# Side-chain preferences of a minibinder against an archaeal PIN domain protein

A phenylalanine projecting from one of the target's helices lay at the centre of the binding site, where the second and third helices of an 80-residue minibinder closed around it. The target was a putative nucleic acid-binding protein from Archaea that contains a PIN domain.

Target sequence: MSTRSVYLDSSAILKRYLNENGSDLVKKAFRDAYRGEVKLAFSFWNIGEVIGIFDKKLRRGQLTEEEFNFLKRGFLAEVKRFTRLGVLEVVPVHSLLLADAWELIERYHIYQADALQIVSAKYVKADAFYTADKRLHEVALKEGLNSILVGVRE

Starting binder sequence: SPLLADSERLYAKFERLFKKLEADPHGPEAERLKLETMDIAFQILENLDNSEGDPKEDADMIQEMAEDAFFKLWEFLSNN

Predicted complex (target, then binder):
Amino acid sequence: MSTRSVYLDSSAILKRYLNENGSDLVKKAFRDAYRGEVKLAFSFWNIGEVIGIFDKKLRRGQLTEEEFNFLKRGFLAEVKRFTRLGVLEVVPVHSLLLADAWELIERYHIYQADALQIVSAKYVKADAFYTADKRLHEVALKEGLNSILVGVRE
Amino acid sequence: SPLLADSERLYAKFERLFKKLEADPHGPEAERLKLETMDIAFQILENLDNSEGDPKEDADMIQEMAEDAFFKLWEFLSNN
């Protein structure tokens, strides 16, 4: 594959929509994808996790209902658009992929959702793996992924 | 195209209202301006979704306007 690919976990995806430390790198990846210079990937599982974080902020009073809907609808619309353009691959959660994740749970003592990110990134043969989660970043490196910890101050 | 022209009109209105919101983000009109700019952003996004049959150049321009509107509001929400 001639186009560089970037896999993002939920913590990295959130950097685009919540403008936190590390947002610039993630925003650049999305811009580069629109221009056809990069291909993005994440798991279908991540869509639910991102919505869950927006919902948690709503329940904790950190977002109004209107702000929650704006974030959710904007996120889903961008996923739909980028998928249609062929610049985003949303990796299905299927049984063989989950089974591959089980070994990582035992080896690294991580949650299945985190193991799923690593096996999904391998499945698409991602050239880079973006996460804001320090523990997942370390496991991804041990698994041979080119992991980049987003949200670290330069 | 009609969708591009409508999107340009919506985007001009968005910019005008968003400047007012940024200038007084906690003022008496802030909530109204926030809701109105969000609604305009969704209308531009709807135009983008409906632009499937339009020339690619027009759809790309609509997408840039939608992205800019959403980015401005996402950043505003994060800072305020």

That phenylalanine, target F70, formed a largely nonpolar patch with Y17, L71 and G74, bordered by charged target residues including R16, E67 and R81. All structures and outcomes here were predicted rather than measured, and real binding may differ. Each trial applied one edit to the best design so far, called the parent.

## The central patch and its margins

The first trial, L77I, altered a leucine on binder helix 3 that rested against target E67. According to the prediction, the edit made the binder better at holding the target, and it was carried forward. Isoleucine kept the same contact, while binder E67 gained a salt bridge to target R16. Branching nearer the backbone may have adjusted how the helix sat.

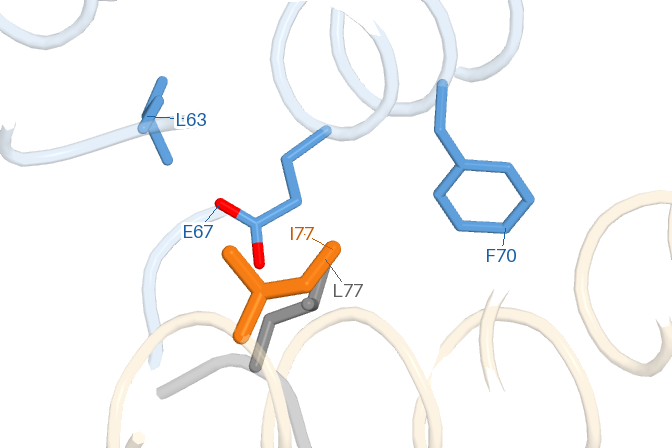
L77I beside target L63, E67 and F70, with the old side chain in gray, the new one in orange and target residues in blue. Throughout, dashed lines are the polar contacts of just the one model drawn; a bond that most other predictions lack is treated as absent in the text.

Near the binder's C-terminus, N79I replaced an asparagine that only grazed target N19. The modelled binder ended up binding about as well as before, and the parent was retained. Isoleucine found no lasting partner, suggesting that its added nonpolar surface went unused.

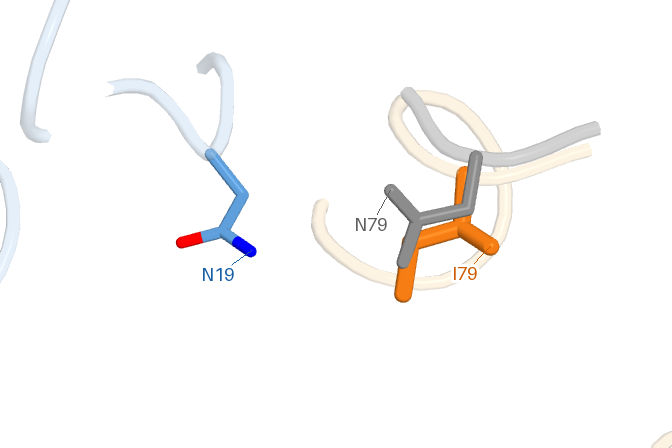
N79I, shown with target N19.

On helix 2, F42Q exchanged a ring lying against target F70 and R73 for a polar amide. Predicted affinity did not depart from that of the parent, which stayed in place. Glutamine held target F70 but not R73. Elsewhere, binder L45 met target A77 and binder D49 lost a salt bridge to target R84, so gains and losses may have balanced.

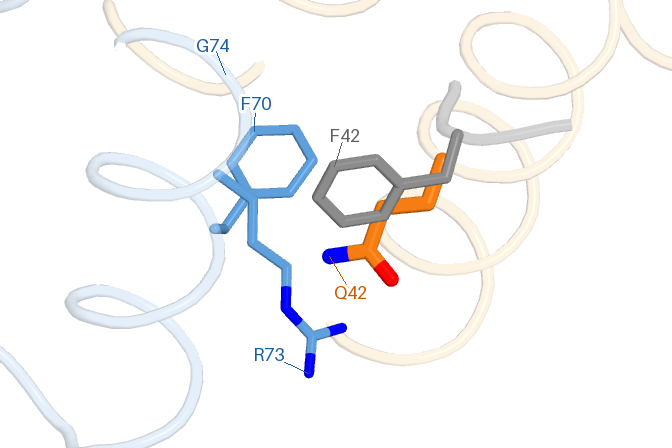
F42Q beside target F70, R73 and G74.

T37S removed a methyl group from a helix 2 threonine that had no persistent contact with the target. The prediction left the binder no better or worse at holding on, and the edit was set aside. Serine was equally uninvolved, as expected for a position outside the interface.

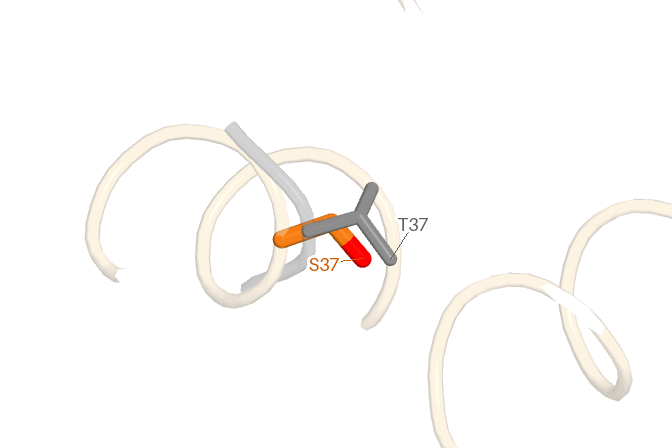
T37S, with no target residue near enough to be drawn.

W74Y changed the helix 3 tryptophan that spanned target R16, Y17, F70, L71 and G74. The binder ended up binding better in the model, and this variant became the parent. Tyrosine retained target Y17, F70 and L71. Around it, binder F42 reached target G74, binder I77 reached target F70, and binder D49 paired with target R81, although other contacts lapsed, including that of binder A41 with target F70. The smaller ring may have let both helices settle more favorably on the patch.

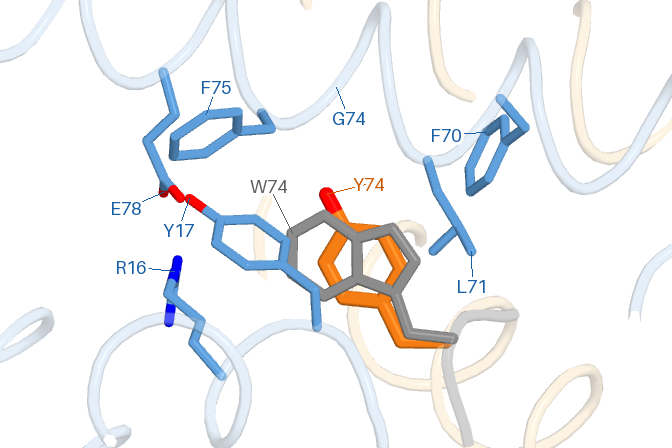
W74Y among target R16, Y17, F70, L71, G74, F75 and E78.

## The arginine-rich border

L48D placed a carboxylate on helix 2 where leucine had leaned on target R81. Computed affinity declined from that of the parent, so leucine stayed. Aspartate did form a salt bridge with R81, and binder E67 gained contact with target Y34. The ion pair probably failed to repay the lost nonpolar contact and the cost of drawing charged groups out of water.

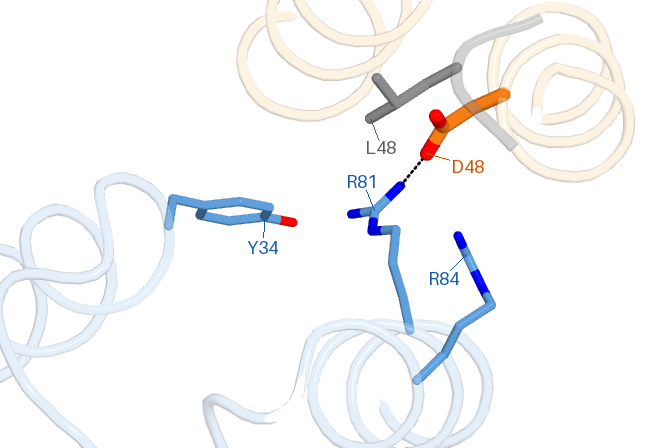
L48D with target Y34, R81 and R84.

On helix 3, E67Q neutralized a binder glutamate that brushed target R16 and R31. According to the prediction, the binder held the target neither better nor worse, and the edit was not kept. Glutamine only skimmed target R16 and Y34, suggesting that the original charge had contributed little.

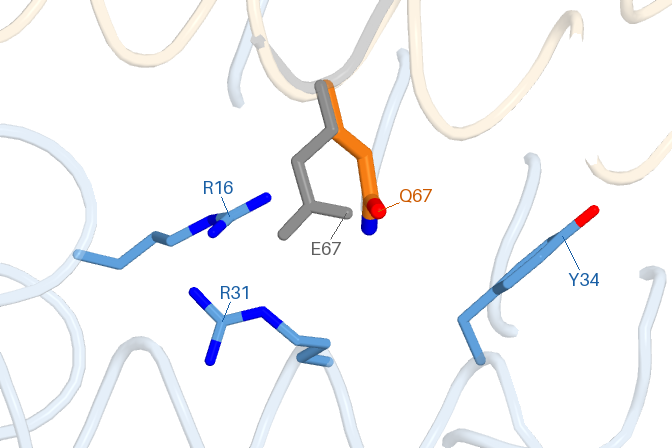
E67Q near target R16, R31 and Y34.

E67Y put an aromatic ring in place of the same loosely engaged glutamate. Modelled binding ended up about where it had been, leaving the parent unchanged. Yet tyrosine lay against target R16, R31 and Y34, and binder Q63 gained hydrogen bonds to target R81 and the backbone of Y34. These richer contacts did not explain the flat result.

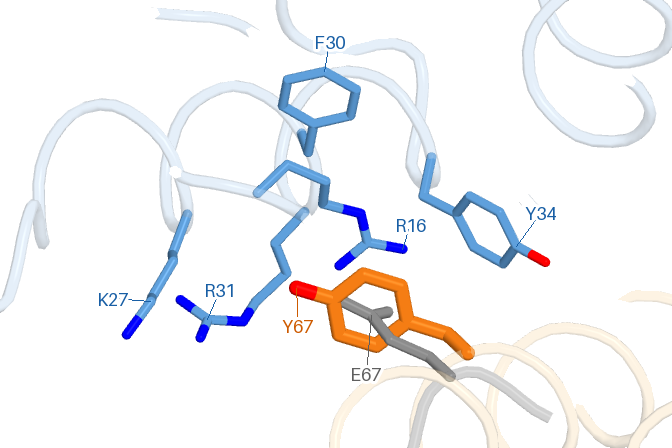
E67Y among target R16, K27, F30, R31 and Y34.

One helical turn along, F71D replaced a binder phenylalanine that rested on target K27. Predicted affinity improved over the parent, and the edit was adopted. Aspartate formed a salt bridge with target R16, while binder E75 came against target N19. An acid plausibly suited these basic surroundings better than a nonpolar ring did.

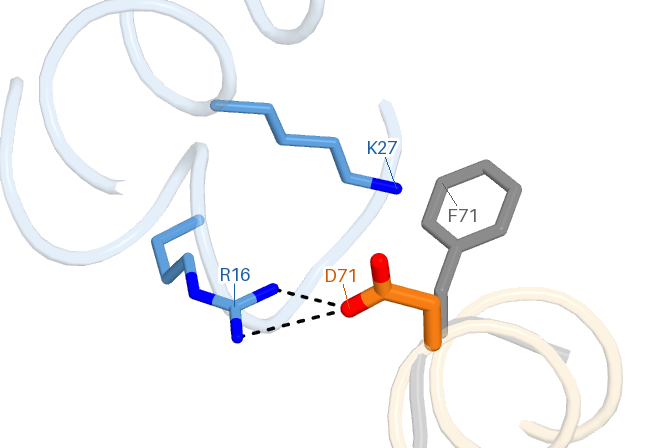
F71D with target R16 and K27.

Q63G removed the helix 3 side chain that lay against target Y34. The edit was predicted to make no difference to the binder's hold and was not retained. Glycine scarcely reached Y34, and binder D60 lost its hydrogen bond to that residue, while binder Y74 gained target R16. The glutamine's contact appeared dispensable.

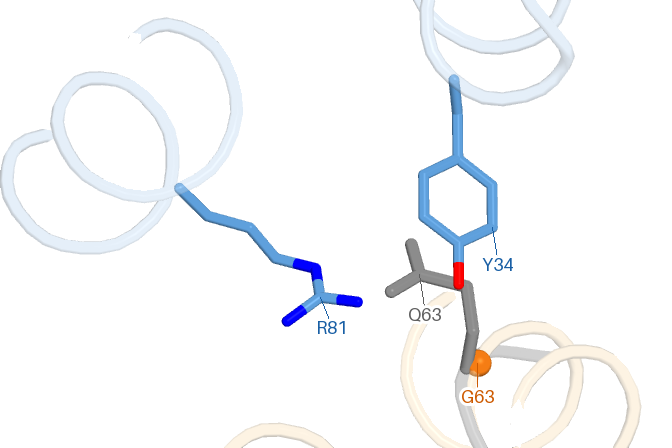
Q63G near target Y34 and R81.

## The inner face of helix 2

M38V shortened a binder methionine that stretched across target E67 and F70. The binder ended up binding worse in the model, so methionine was kept. Valine touched only target F70, and binder K34 no longer lay against target E67. Lost reach was the likely cause, perhaps compounded by valine's weaker tendency to form helices.

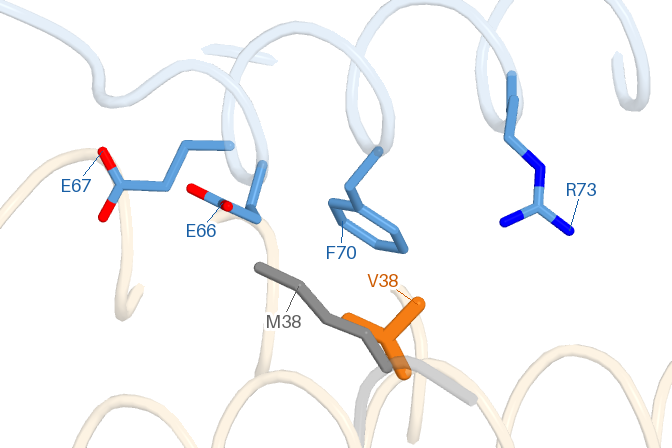
M38V beside target E66, E67, F70 and R73.

F42L substituted leucine for the binder ring that now contacted target F70, R73 and G74. Computed affinity stayed level with the parent, which was retained. Leucine kept target F70 and R73. Binder D49 lost its salt bridges to target R81 and R84, while binder A41 and L45 met target F70 and A77, respectively. As with glutamine, the interface seemed able to rearrange around a nonaromatic residue here.

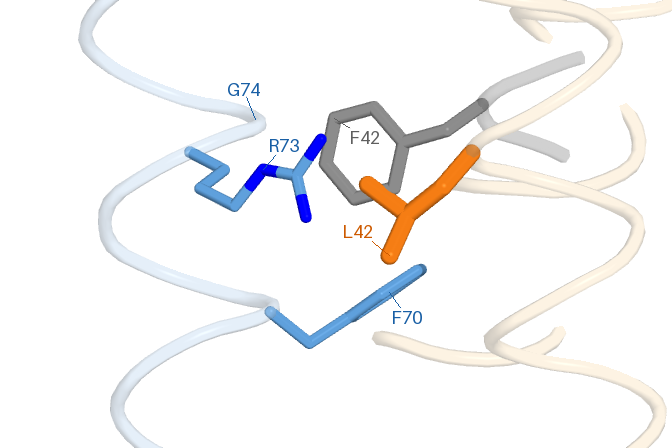
F42L beside target F70, R73 and G74.

## Along helix 3, between target Y34 and Y17

D60E lengthened the binder aspartate that was hydrogen-bonded to target Y34. According to the prediction, the binder was no better or worse at holding the target, and aspartate remained. Glutamate made no stable contact, while binder Y74 gained target R16. The peripheral hydrogen bond was probably worth little, since water can satisfy the same groups.

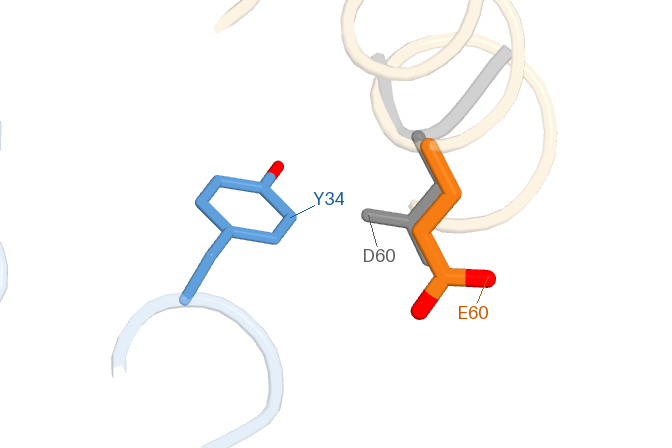
D60E, shown with target Y34.

Y74L put an aliphatic side chain in place of the binder tyrosine seated against target Y17, F70 and L71. The modelled binder ended up binding far worse, and the edit was discarded. Leucine still touched Y17 and F70, but both it and binder I77 lost target L71. Hydrophobicity alone was apparently insufficient without the ring's length and flat face.

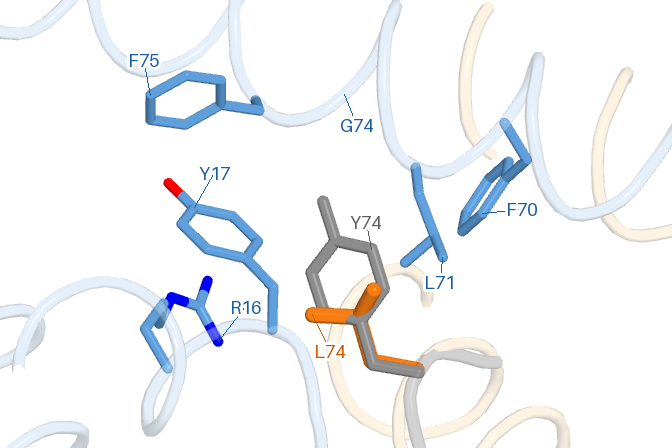
Y74L among target R16, Y17, F70, L71, G74 and F75.

Y74W returned tryptophan to that seat on target Y17, F70 and L71, now with binder D71 nearby. Predicted affinity fell below the parent's, so tyrosine stayed. Tryptophan added target R16 and G74, but binder I77 lost target F70 and L71. In keeping with the earlier comparison, the larger ring may have gained contacts at its neighbor's expense.

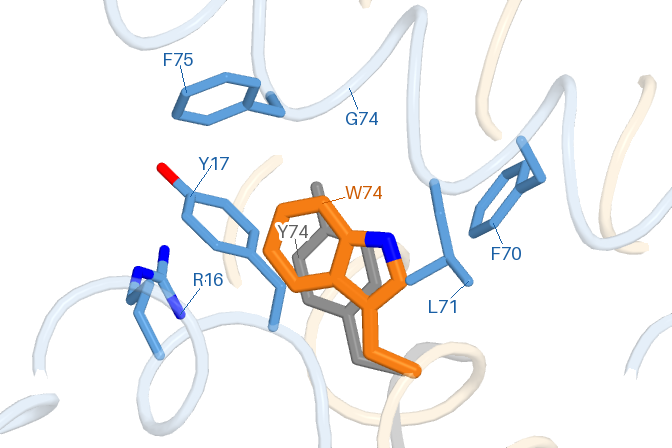
Y74W among target R16, Y17, F70, L71, G74 and F75.

E67I replaced the binder glutamate that, in this parent, lightly touched target Y34. According to the prediction, the edit made the binder better at holding the target, and it was carried forward. Isoleucine settled against Y34 and binder Y74 reached target R16, although binder D60 lost its hydrogen bond to target Y34. Since glutamine and tyrosine had brought no gain, a compact nonpolar group may have fitted best, though those edits were tried in an earlier parent.

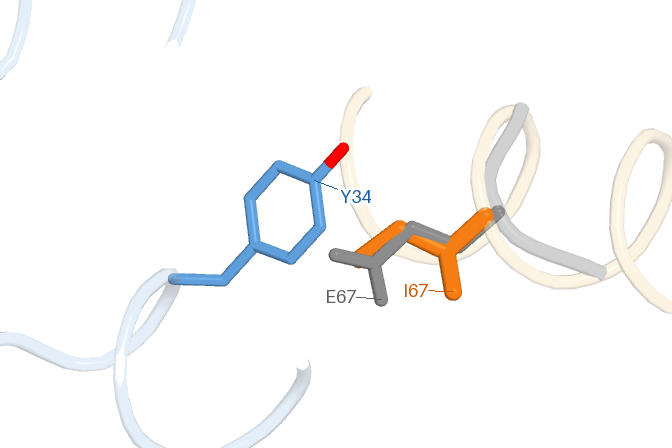
E67I, shown with target Y34.

Y74Q substituted a flexible amide for the binder ring, which now touched target R16, Y17, F70 and L71. The binder ended up with weaker predicted binding, and the parent stood. Glutamine hydrogen-bonded to target R16 and kept Y17 but lost F70 and L71. The polar bond probably could not make up for leaving that nonpolar surface.

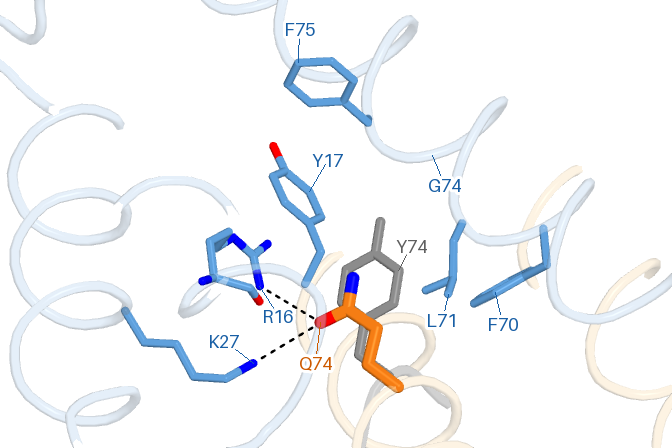
Y74Q among target R16, Y17, K27, F70, L71, G74 and F75.

## The interface as a whole

The best design in the series combined L77I, W74Y, F71D and E67I. It was predicted to bind far better than the starting design, and its interface was modelled with confidence.

Final binder sequence: SPLLADSERLYAKFERLFKKLEADPHGPEAERLKLETMDIAFQILENLDNSEGDPKEDADMIQEMAIDAFDKLYEFISNN

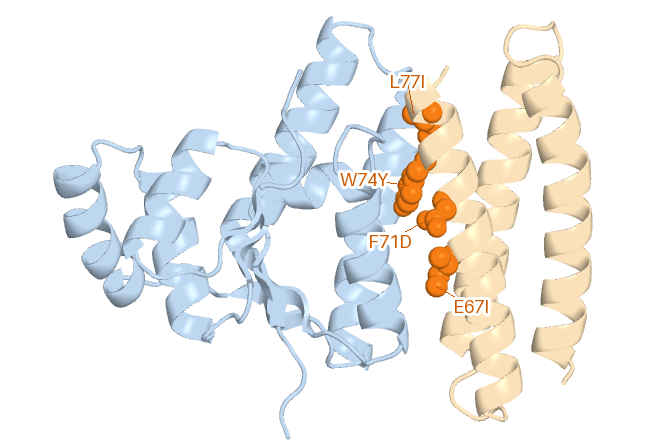
The final complex, with the target in pale blue, the binder in pale orange and the side chains that differ from the start as orange spheres.

The predictions favored a nonpolar enclosure for target F70, built from binder M38, F42, F70, L73, Y74 and I77, of which F70 and L73 were never varied. Within it, they preferred tyrosine at position 74, isoleucine over leucine at 77, and the long methionine over valine at 38. At the border, they favored an aspartate at binder position 71 to meet target R16, a compact hydrophobic residue at 67 against target Y34, and leucine at 48 against target R81.

Binder positions 37, 42, 60, 63 and 79 tolerated the edits tried. The changes to avoid, as modelled, were enlarging or removing the ring at 74, shortening the side chain at 38, and trading the nonpolar contact at 48 for an acid, even one that formed a salt bridge.